# Tuning a nanobody against a 4,5-dioxygenase

The target, a 4,5-dioxygenase from Bdellovibrionota: MIFSSYHFHLYFSSHQMEIANALAAQIAEEFQLQVGRVWDRPVGPHPINSCQITVPYEKFESLASWLLVHRQGLDIFIHPEGEDDLVDHRDHIMWIGRSYDLKLDIFKK

The starting nanobody: EVQLVESGGGLVQAGESLRLSCAASGSSLEFDSMGWYRQPPGKQREGVAAIYFKDFPLYAESVKGRFAISKANAKNTVYLQMNSLRPEDTAVYYCKVSEFDISYWGQGTQVTVSS

The two are predicted to dock like this:
């Protein structure tokens, strides 16, 4: 048995704010997923505007496949919810679109 | 600095119930998620239940229908009600809270379910 989930982070610039809000709402509705606040500034390790989506293992494939064609130019940062934040954000990662340098220092003791 | 105080673990017989609690304290606390993981003897830690933004709960398949997660917003406290316990639920249970992808973990509390 596995309680396994992932974070998909929608990354966007300020001019994409309306698209990001609409996409986040569409994902929440169509996939019945938890969608966090849409941030208009960097928070945590994320270097630009972002929105977190929490994705159970069972919905990983369907959301990832859907985003390949429906992300509308937003970039997606994907990592698991594991035991070690640094490992999760540095090593166990996937990008759809452009990649970014994360603020990983926040995870170092 | 975030501090987590876990309580409610113990030894029980199969079929009985326990309620775990975890109170979070520290400066400026607005958590994206609060939840529970467990580590059975000799196994990897696994997710059990979590509450996310807008009180959205997620449960591991093995505990659906038996466990219920809830929180008291005024106290920054998350609860795990564990009903119909089985020997397989024996594990160290860890509280986890997250803010901006930074995870904070409790020290764990032992739950032992005898047959």
């Amino acid at each position: 048995m596995i309680f396994s989930s992932y974070h998909f982070h929608l990354y966007f610039s300020s001019h994409q704010m309306e698209i990001a809000n609409a996409l986040a709402a569409q994902i929440a509705e169509e996939f019945q997923l938890q969608v966090g606040r849409v941030w208009d500034r960097p928070v945590g390790p994320h270097p630009i505007n972002s929105c977190q989506i929490t994705v159970p293992y069972e919905k990983f494939e369907s959301l990832a496949s859907w985003l390949l064609v429906h992300r509308q130019g937003l970039d997606i940062f994907i990592h698991p919810e594991g035991e070690d934040d640094l490992v999760d954000h540095r090593d166990h990662i996937m990008w759809i679109g452009r990649s970014y340098d994360l603020k990983l220092d926040i995870f170092k003791k | 600095e975030v501090q987590l105080v876990e309580s409610g673990g113990g030894l029980v017989q199969a079929g009985e119930s326990l309620r775990l609690s975890c109170a979070a304290s520290g400066s400026s606390l607005e958590f994206d998620s609060m939840g529970w993981y467990r580590q059975p003897p000799g196994k990897q830690r696994e997710g059990v239940a979590a509450i996310y933004f807008k009180d959205f709960p997620l449960y591991a398949e093995s505990v659906k229908g038996r466990f219920a997660i809830s929180k008291a917003n005024a106290k920054n406290t998350v609860y795990l009600q564990m009903n119909s316990l089985r020997p397989e639920d024996t594990a160290v249970y860890y509280c986890k809270v997250s803010e901006f992808d930074i995870s904070y973990w409790g020290q764990g509390t032992q739950v032992t379910v005898s047959s």

The site includes target strand residues H7, H9, T54 and H79, helix residues D85, H89, I106 and F107, and loops carrying Q34, R37, W39, V43, H46 and E81. Numbering is sequential along each chain, without an antibody scheme, and residues belong to the binder unless marked as the target's.

All structures and binding effects here come from calculation, not experiment. Each trial mutates the parent sequence, the best design so far, which changes only when a variant outranks it.

## 1. Positions 53, 56, 96 and 103

What happens with F to G at position 53, F to Y at 56, K to Y at 96 and S to Y at 103? In CDR2, F53 rests on target G36 and F56 on target L33 and Q34. In CDR3, K96 forms a salt bridge with target E81, and S103 hydrogen-bonds to target D85.

Predicted affinity decreases sharply. No reliable pose emerges, so no single mutation can be blamed.

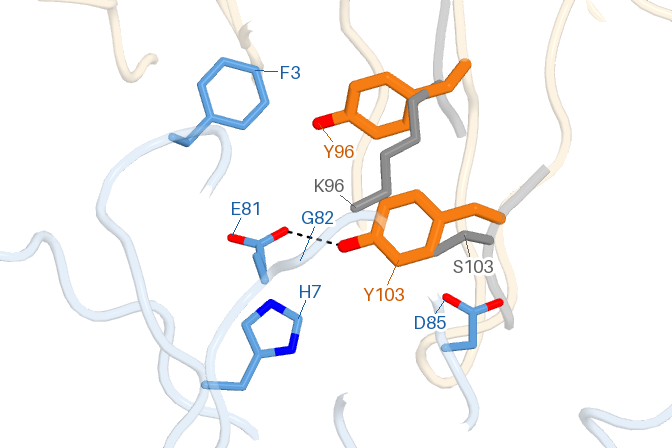
S to Y at 103 and K to Y at 96 near target E81 and D85, with old side chains gray, new ones orange and target residues blue. Dashes in these pictures mark polar contacts in a single prediction; the description keeps to bonds found in a majority of the models.

## 2. Position 52

What does Y to F at position 52 do? Y52 lies against target Q34 and T54 and hydrogen-bonds to target E81.

The modelled interface deteriorates. F52 keeps the packing but cannot make the hydrogen bond, and a new F53 backbone bond to target Q34 does not compensate. The hydroxyl probably matters as a partner for the glutamate.

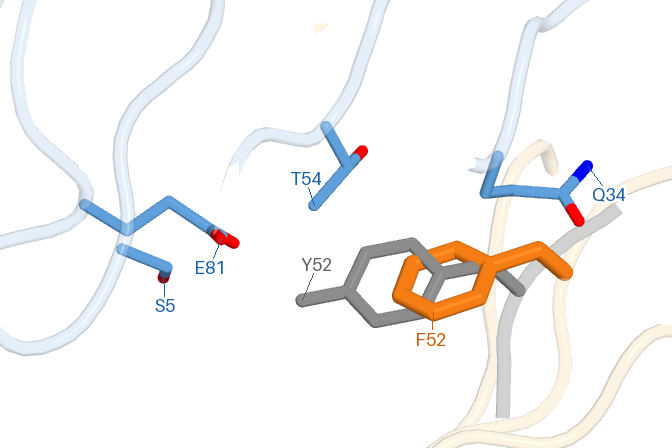
Y to F at 52 beside target Q34, T54 and E81.

## 3. Positions 58 and 101

How about L to E at position 58 with D to Y at 101? L58 touches target T54, while D101 hydrogen-bonds to target H7 and H46 and contacts target P45 and H89.

Predicted affinity is lower. E58 only grazes target P56. Y101 bonds to target W39 instead of the histidines, and neighboring F100 and I102 lose some packing. Either mutation could be responsible.

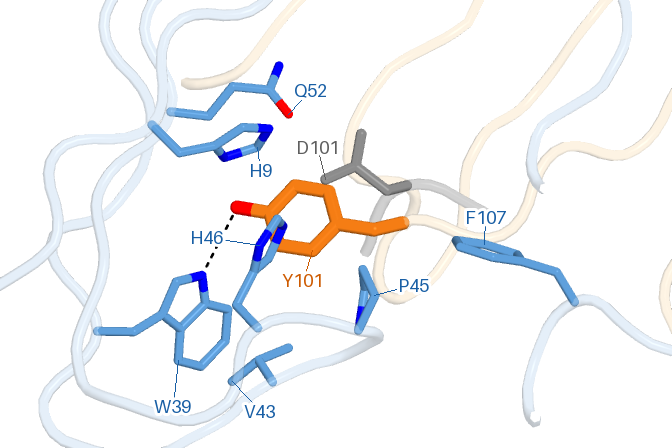
D to Y at 101 among target W39, V43, H46 and Q52.

## 4. Positions 50, 52, 53 and 103

What follows from A to L at position 50, Y to R at 52, F to W at 53 and S to K at 103? A50 has no lasting contact, and the others meet target E81, G36 and D85, respectively.

The set is predicted to be very damaging. Although the new positive charges might seem to suit those acidic partners, the model finds no dependable pose.

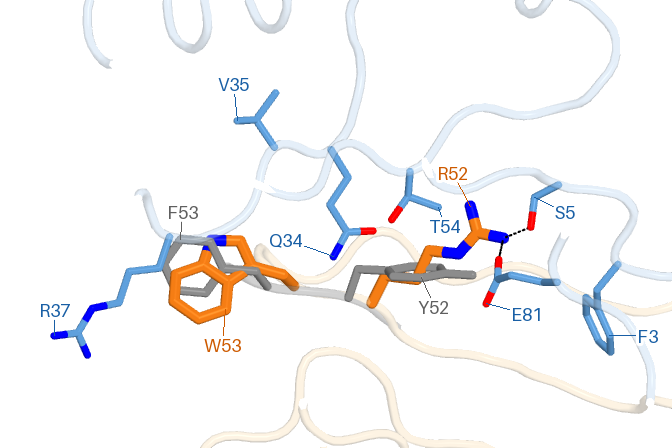
Y to R at 52 and F to W at 53 near target Q34, R37 and E81.

## 5. Positions 52, 56, 101 and 103

How does the binder take Y to Q at position 52, F to H at 56, D to E at 101 and S to K at 103? The first two residues lie on target Q34, and the others bond to the target's histidines and D85.

Predicted affinity falls steeply, and the placement is uncertain. Altering polar contacts in both loops at once may remove too much support.

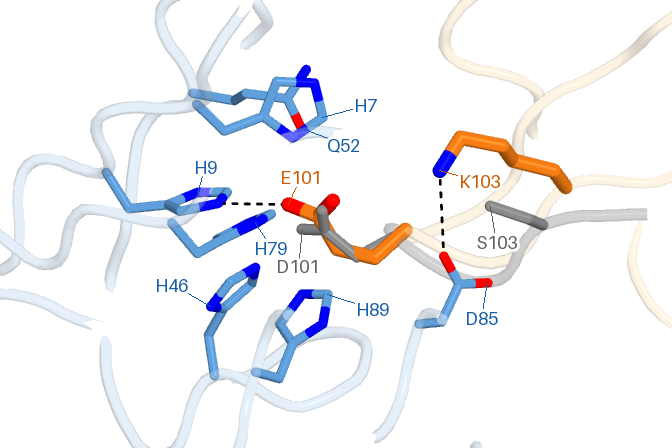
D to E at 101 and S to K at 103 near target H7, H46 and D85.

## 6. Positions 53 and 57

What comes of F to W at position 53 and P to T at 57? F53 touches target G36, and P57 has no stable partner.

The pair is predicted to be tolerated, with no clear gain. W53 also reaches target R37, while T57 stays uninvolved. There seems to be room for a larger ring at 53.

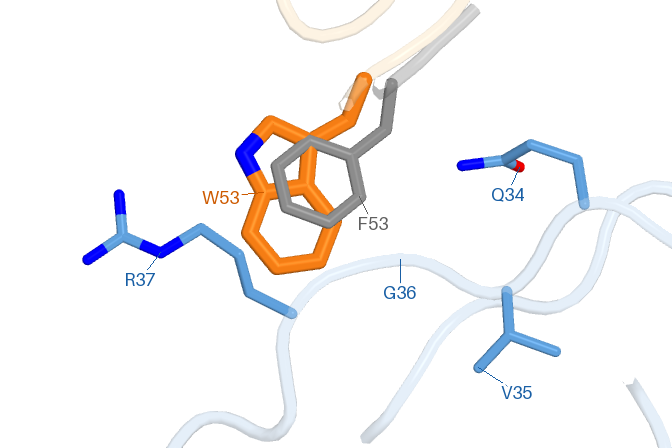
F to W at 53 beside target G36 and R37.

## 7. Position 101

What is the effect of D to Q at position 101 alone? The aspartate bonds to target H7 and H46.

It is predicted to be severely harmful, leaving no trustworthy pose. Glutamine is longer and neutral, which suggests that the histidine cluster favors a short, negatively charged side chain.

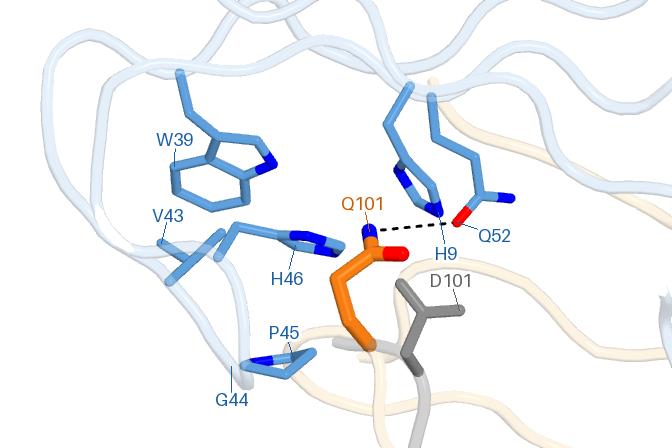
D to Q at 101 near target H9, P45 and H46.

## 8. Positions 50, 52, 58 and 103

What about A to R at position 50, Y to F at 52, L to K at 58 and S to L at 103? A50 has no steady partner, Y52 and L58 share target T54, and S103 bonds to target D85.

The modelled interface deteriorates badly, and the binder cannot be placed reliably. Removing the Y52 hydroxyl was less costly alone, so the other mutations probably add harm.

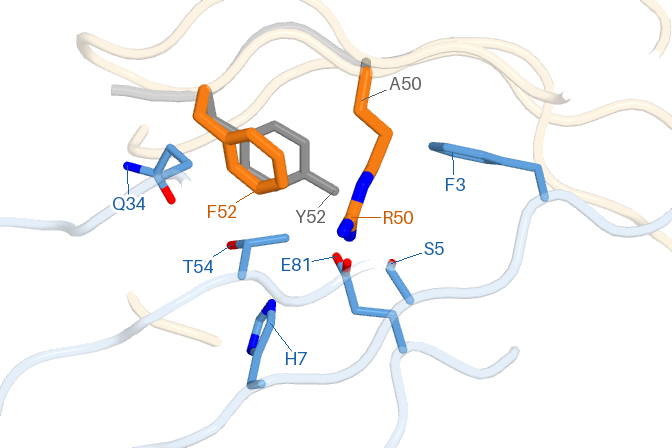
Y to F at 52 and A to R at 50, laid onto the parent's pose near target T54 and E81.

## 9. Positions 52, 100, 101 and 102

What results from Y to S at position 52, F to Y at 100, D to N at 101 and I to L at 102? Y52 and D101 bond to target E81 and the histidines. F100 covers target W39, V43 and G44, and I102 meets target I106 and F107.

Predicted affinity is much lower. Y100 and L102 retain most of the packing, but the binder shifts, and the hydrogen bonds from 52, 101 and 103 disappear. New framework bonds apparently cannot replace them.

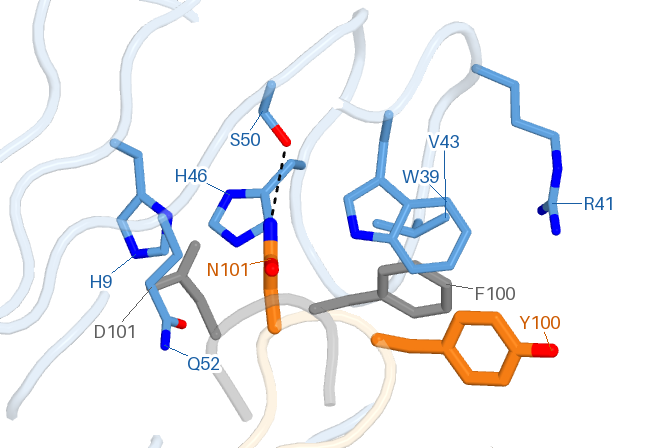
D to N at 101 and F to Y at 100 near target W39, V43 and H46, with the old binder laid onto the new pose.

## 10. Positions 52, 53, 101 and 102

Where do Y to A at position 52, F to V at 53, D to Q at 101 and I to F at 102 lead? The old residues contact target E81, G36, H46 and I106, respectively.

Predicted affinity decreases greatly, with no credible pose. Q101 does this by itself, so the trial says little about the other mutations.

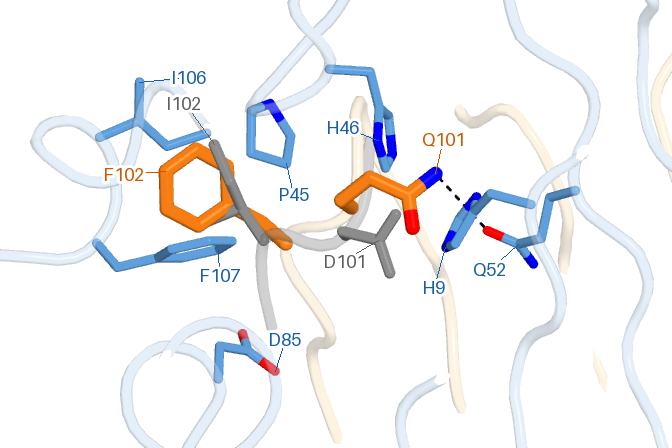
D to Q at 101 and I to F at 102 near target H46, I106 and F107.

## 11. Position 53

Does F to L at position 53 matter? The ring sits against target G36.

The mutation is predicted to be harmless. L53 merely brushes target Q34, and I102 slips off target F107, yet the design ranks about level. The ring appears dispensable.

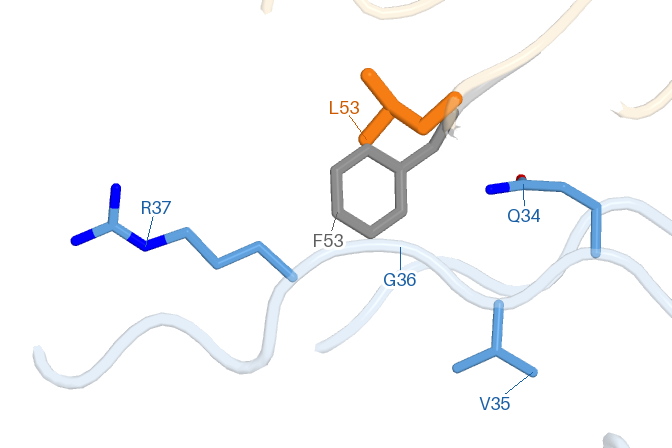
F to L at 53 beside target Q34 and G36.

## 12. Position 99

What does E to L at position 99 bring? This CDR3 glutamate has no persistent target contact.

Predicted affinity increases, and the variant becomes the parent sequence. L99 has no steady contact either, but D32 gains a salt bridge with target R37, while F100 and D101 lose a little packing. The benefit may be indirect, through loop shape or reduced negative charge.

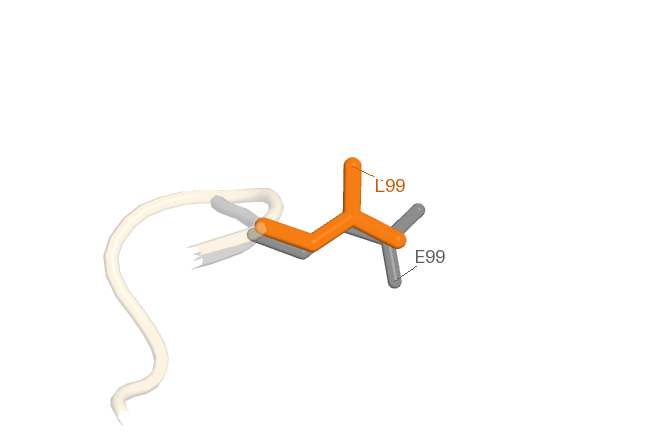
E to L at 99, with no target residue close enough to draw.

## 13. Positions 56 and 103

How do F to I at position 56 and S to G at 103 fare? F56 spans target L33 and Q34, and S103 bonds to target D85 through both backbone and hydroxyl.

Together they are predicted to be harmful. I56 reaches only target Q34, G103 keeps only the backbone bond, and the D32 salt bridge goes. Any of these losses could contribute.

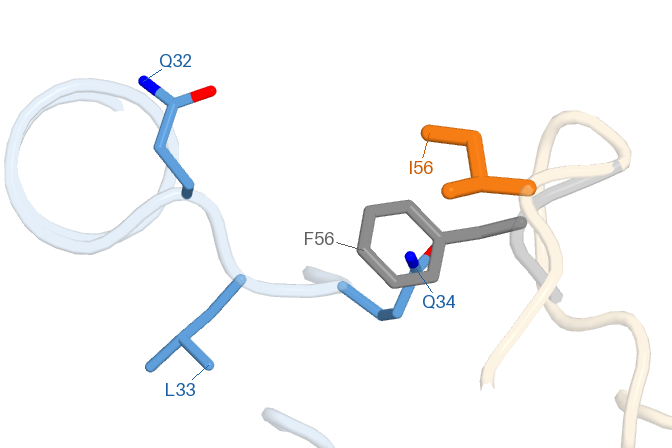
F to I at 56 beside target Q32, L33 and Q34.

## 14. Positions 58 and 101

What if L to D at position 58 accompanies D to E at 101? L58 now just skims target T54, while D101 bonds to target H7, H9, H46, H79 and H89.

Predicted affinity drops a long way. D58 has no stable contact, and E101 keeps most histidine bonds but loses target H79. The longer acid may fit poorly, though D58 could share the blame.

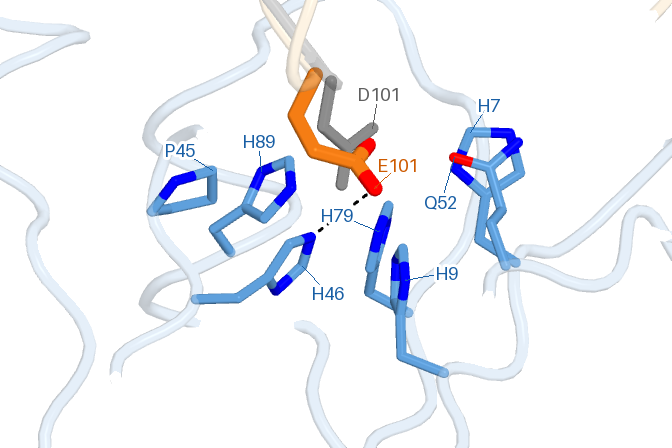
D to E at 101 among target H7, H9, H46, H79 and H89.

## 15. Positions 52, 53, 101 and 102

What is the result of Y to I at position 52, F to M at 53, D to E at 101 and I to F at 102? Y52 and D101 bond to target E81 and the histidines, F53 touches target R37, and I102 touches target I106.

The modelled interface deteriorates markedly. The binder moves, and the new side chains all find packing, but the bonds from 52 and 101 vanish. Nonpolar contact seems a poor substitute for them.

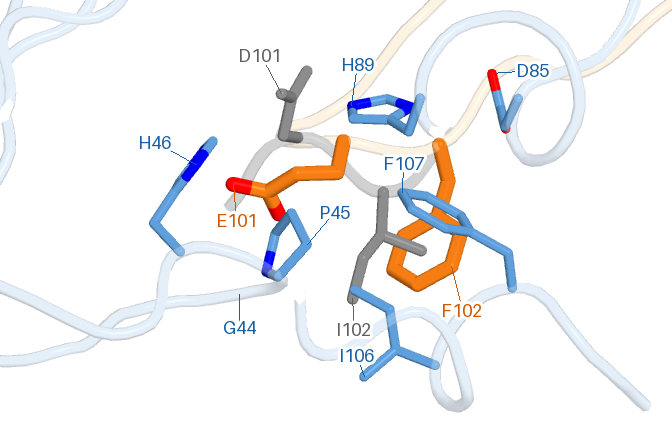
D to E at 101 and I to F at 102 near target P45, H46, I106 and F107.

## 16. Positions 54 and 103

What do K to A at position 54 and S to R at 103 change? K54 has no lasting partner, and S103 bonds to target D85.

The pair is predicted to be highly damaging. A54 stays out of contact, while R103 forms salt bridges with target D85 and D88 and bonds to the backbone of target G82. These attractive-looking contacts do not explain the result.

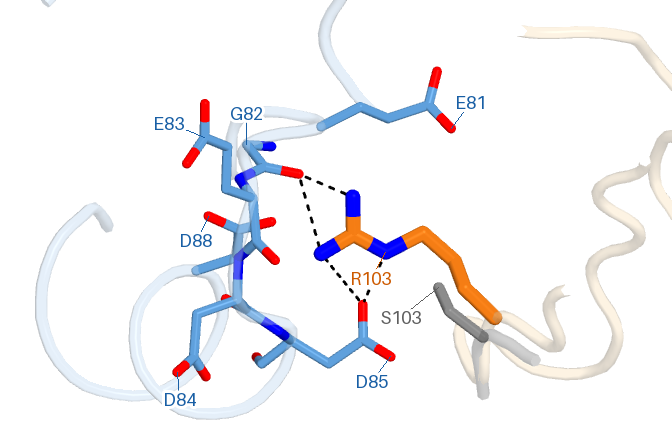
S to R at 103 near target G82, D85 and D88.

## 17. Positions 100 and 102

What happens with F to A at position 100 and I to V at 102? F100 lies on target W39 and V43, and I102 on target I106.

The pair is predicted to be advantageous and joins the parent sequence. A100 retains target V43, and V102 touches target I106 and F107. D101 adds packing on target H9 and H89, and the E30 backbone bonds to target R37. Smaller neighbors may let D101 settle among the histidines.

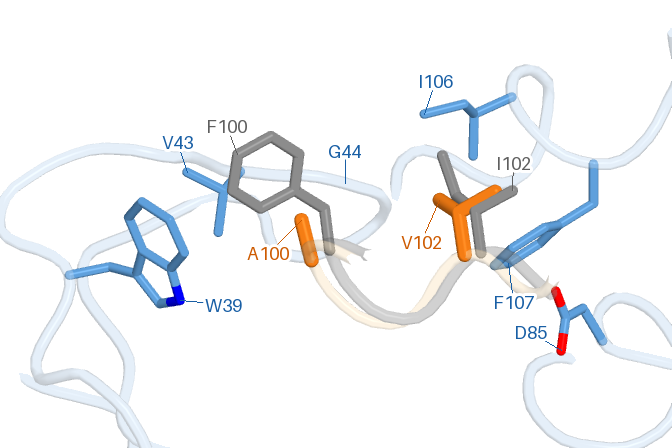
F to A at 100 and I to V at 102 near target W39, V43, I106 and F107.

## 18. Positions 30, 31, 54 and 56

How about E to P at position 30, F to W at 31, K to G at 54 and F to W at 56? In CDR1, E30 bonds to target R37 through its backbone, and F31 grazes the same residue. K54 has no steady contact, and F56 covers target L33 and Q34.

Predicted affinity is higher, and all four mutations are carried forward. Contacts at 30, 31 and 54 are unchanged, while W56 extends to target Q32. L29 meets target W39 and the F53 backbone bonds to target Q34, although K96 loses its salt bridge. The broader ring at 56 may help, but its share is not isolated.

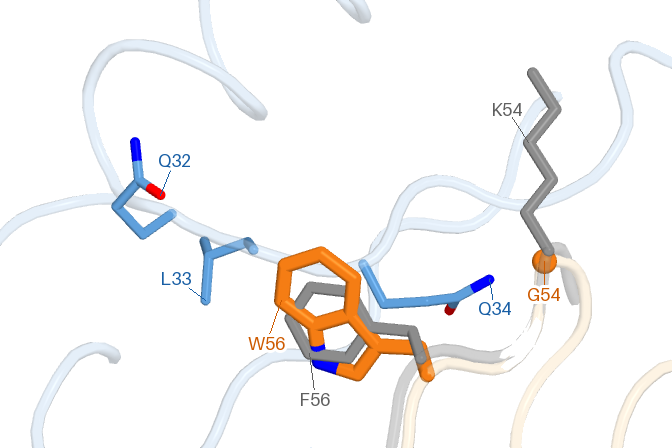
F to W at 56 and K to G at 54 near target Q32, L33 and Q34.

## 19. Position 53

Does F to Y at position 53 make a difference? F53 leans on target R37, with its backbone bonded to target Q34.

Predicted affinity is essentially unchanged, so the parent sequence stays. Y53 makes the same contacts, and its hydroxyl finds no target partner.

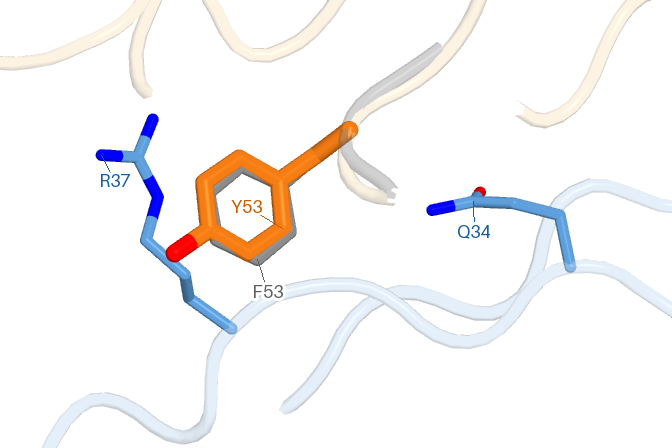
F to Y at 53 beside target Q34 and R37.

## What this target favors

The best design comes from trial 18 and has a confidently modelled interface, with predicted affinity far above the starting nanobody's: EVQLVESGGGLVQAGESLRLSCAASGSSLPWDSMGWYRQPPGKQREGVAAIYFGDWPLYAESVKGRFAISKANAKNTVYLQMNSLRPEDTAVYYCKVSLADVSYWGQGTQVTVSS

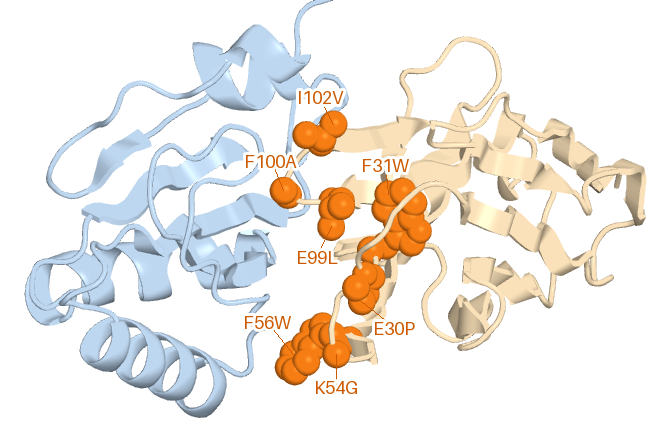
The final complex, with the target pale blue, the binder pale orange and side chains that differ from the start as orange spheres.

The predictions favor a short acid, D101, among the target's histidines, and Y52 with its hydroxyl on target E81. Small S103 bonds to target D85, and every variant replacing it ranks lower, though always alongside other mutations.

Around this polar core, the models prefer small nonpolar residues at 100 and 102, facing target V43 and I106, and leucine over glutamate at 99. The favored design also lays a broad aromatic at 56 across target Q32 to Q34, and holds target R37 with D32 and the P30 backbone. Position 53 accepts varied aromatic or aliphatic side chains.

The predictions argue against lengthening or neutralizing D101, removing the Y52 hydroxyl and, less certainly, placing bulk at 103 or charge at 58. Extra contacts alone do not guarantee higher predicted affinity.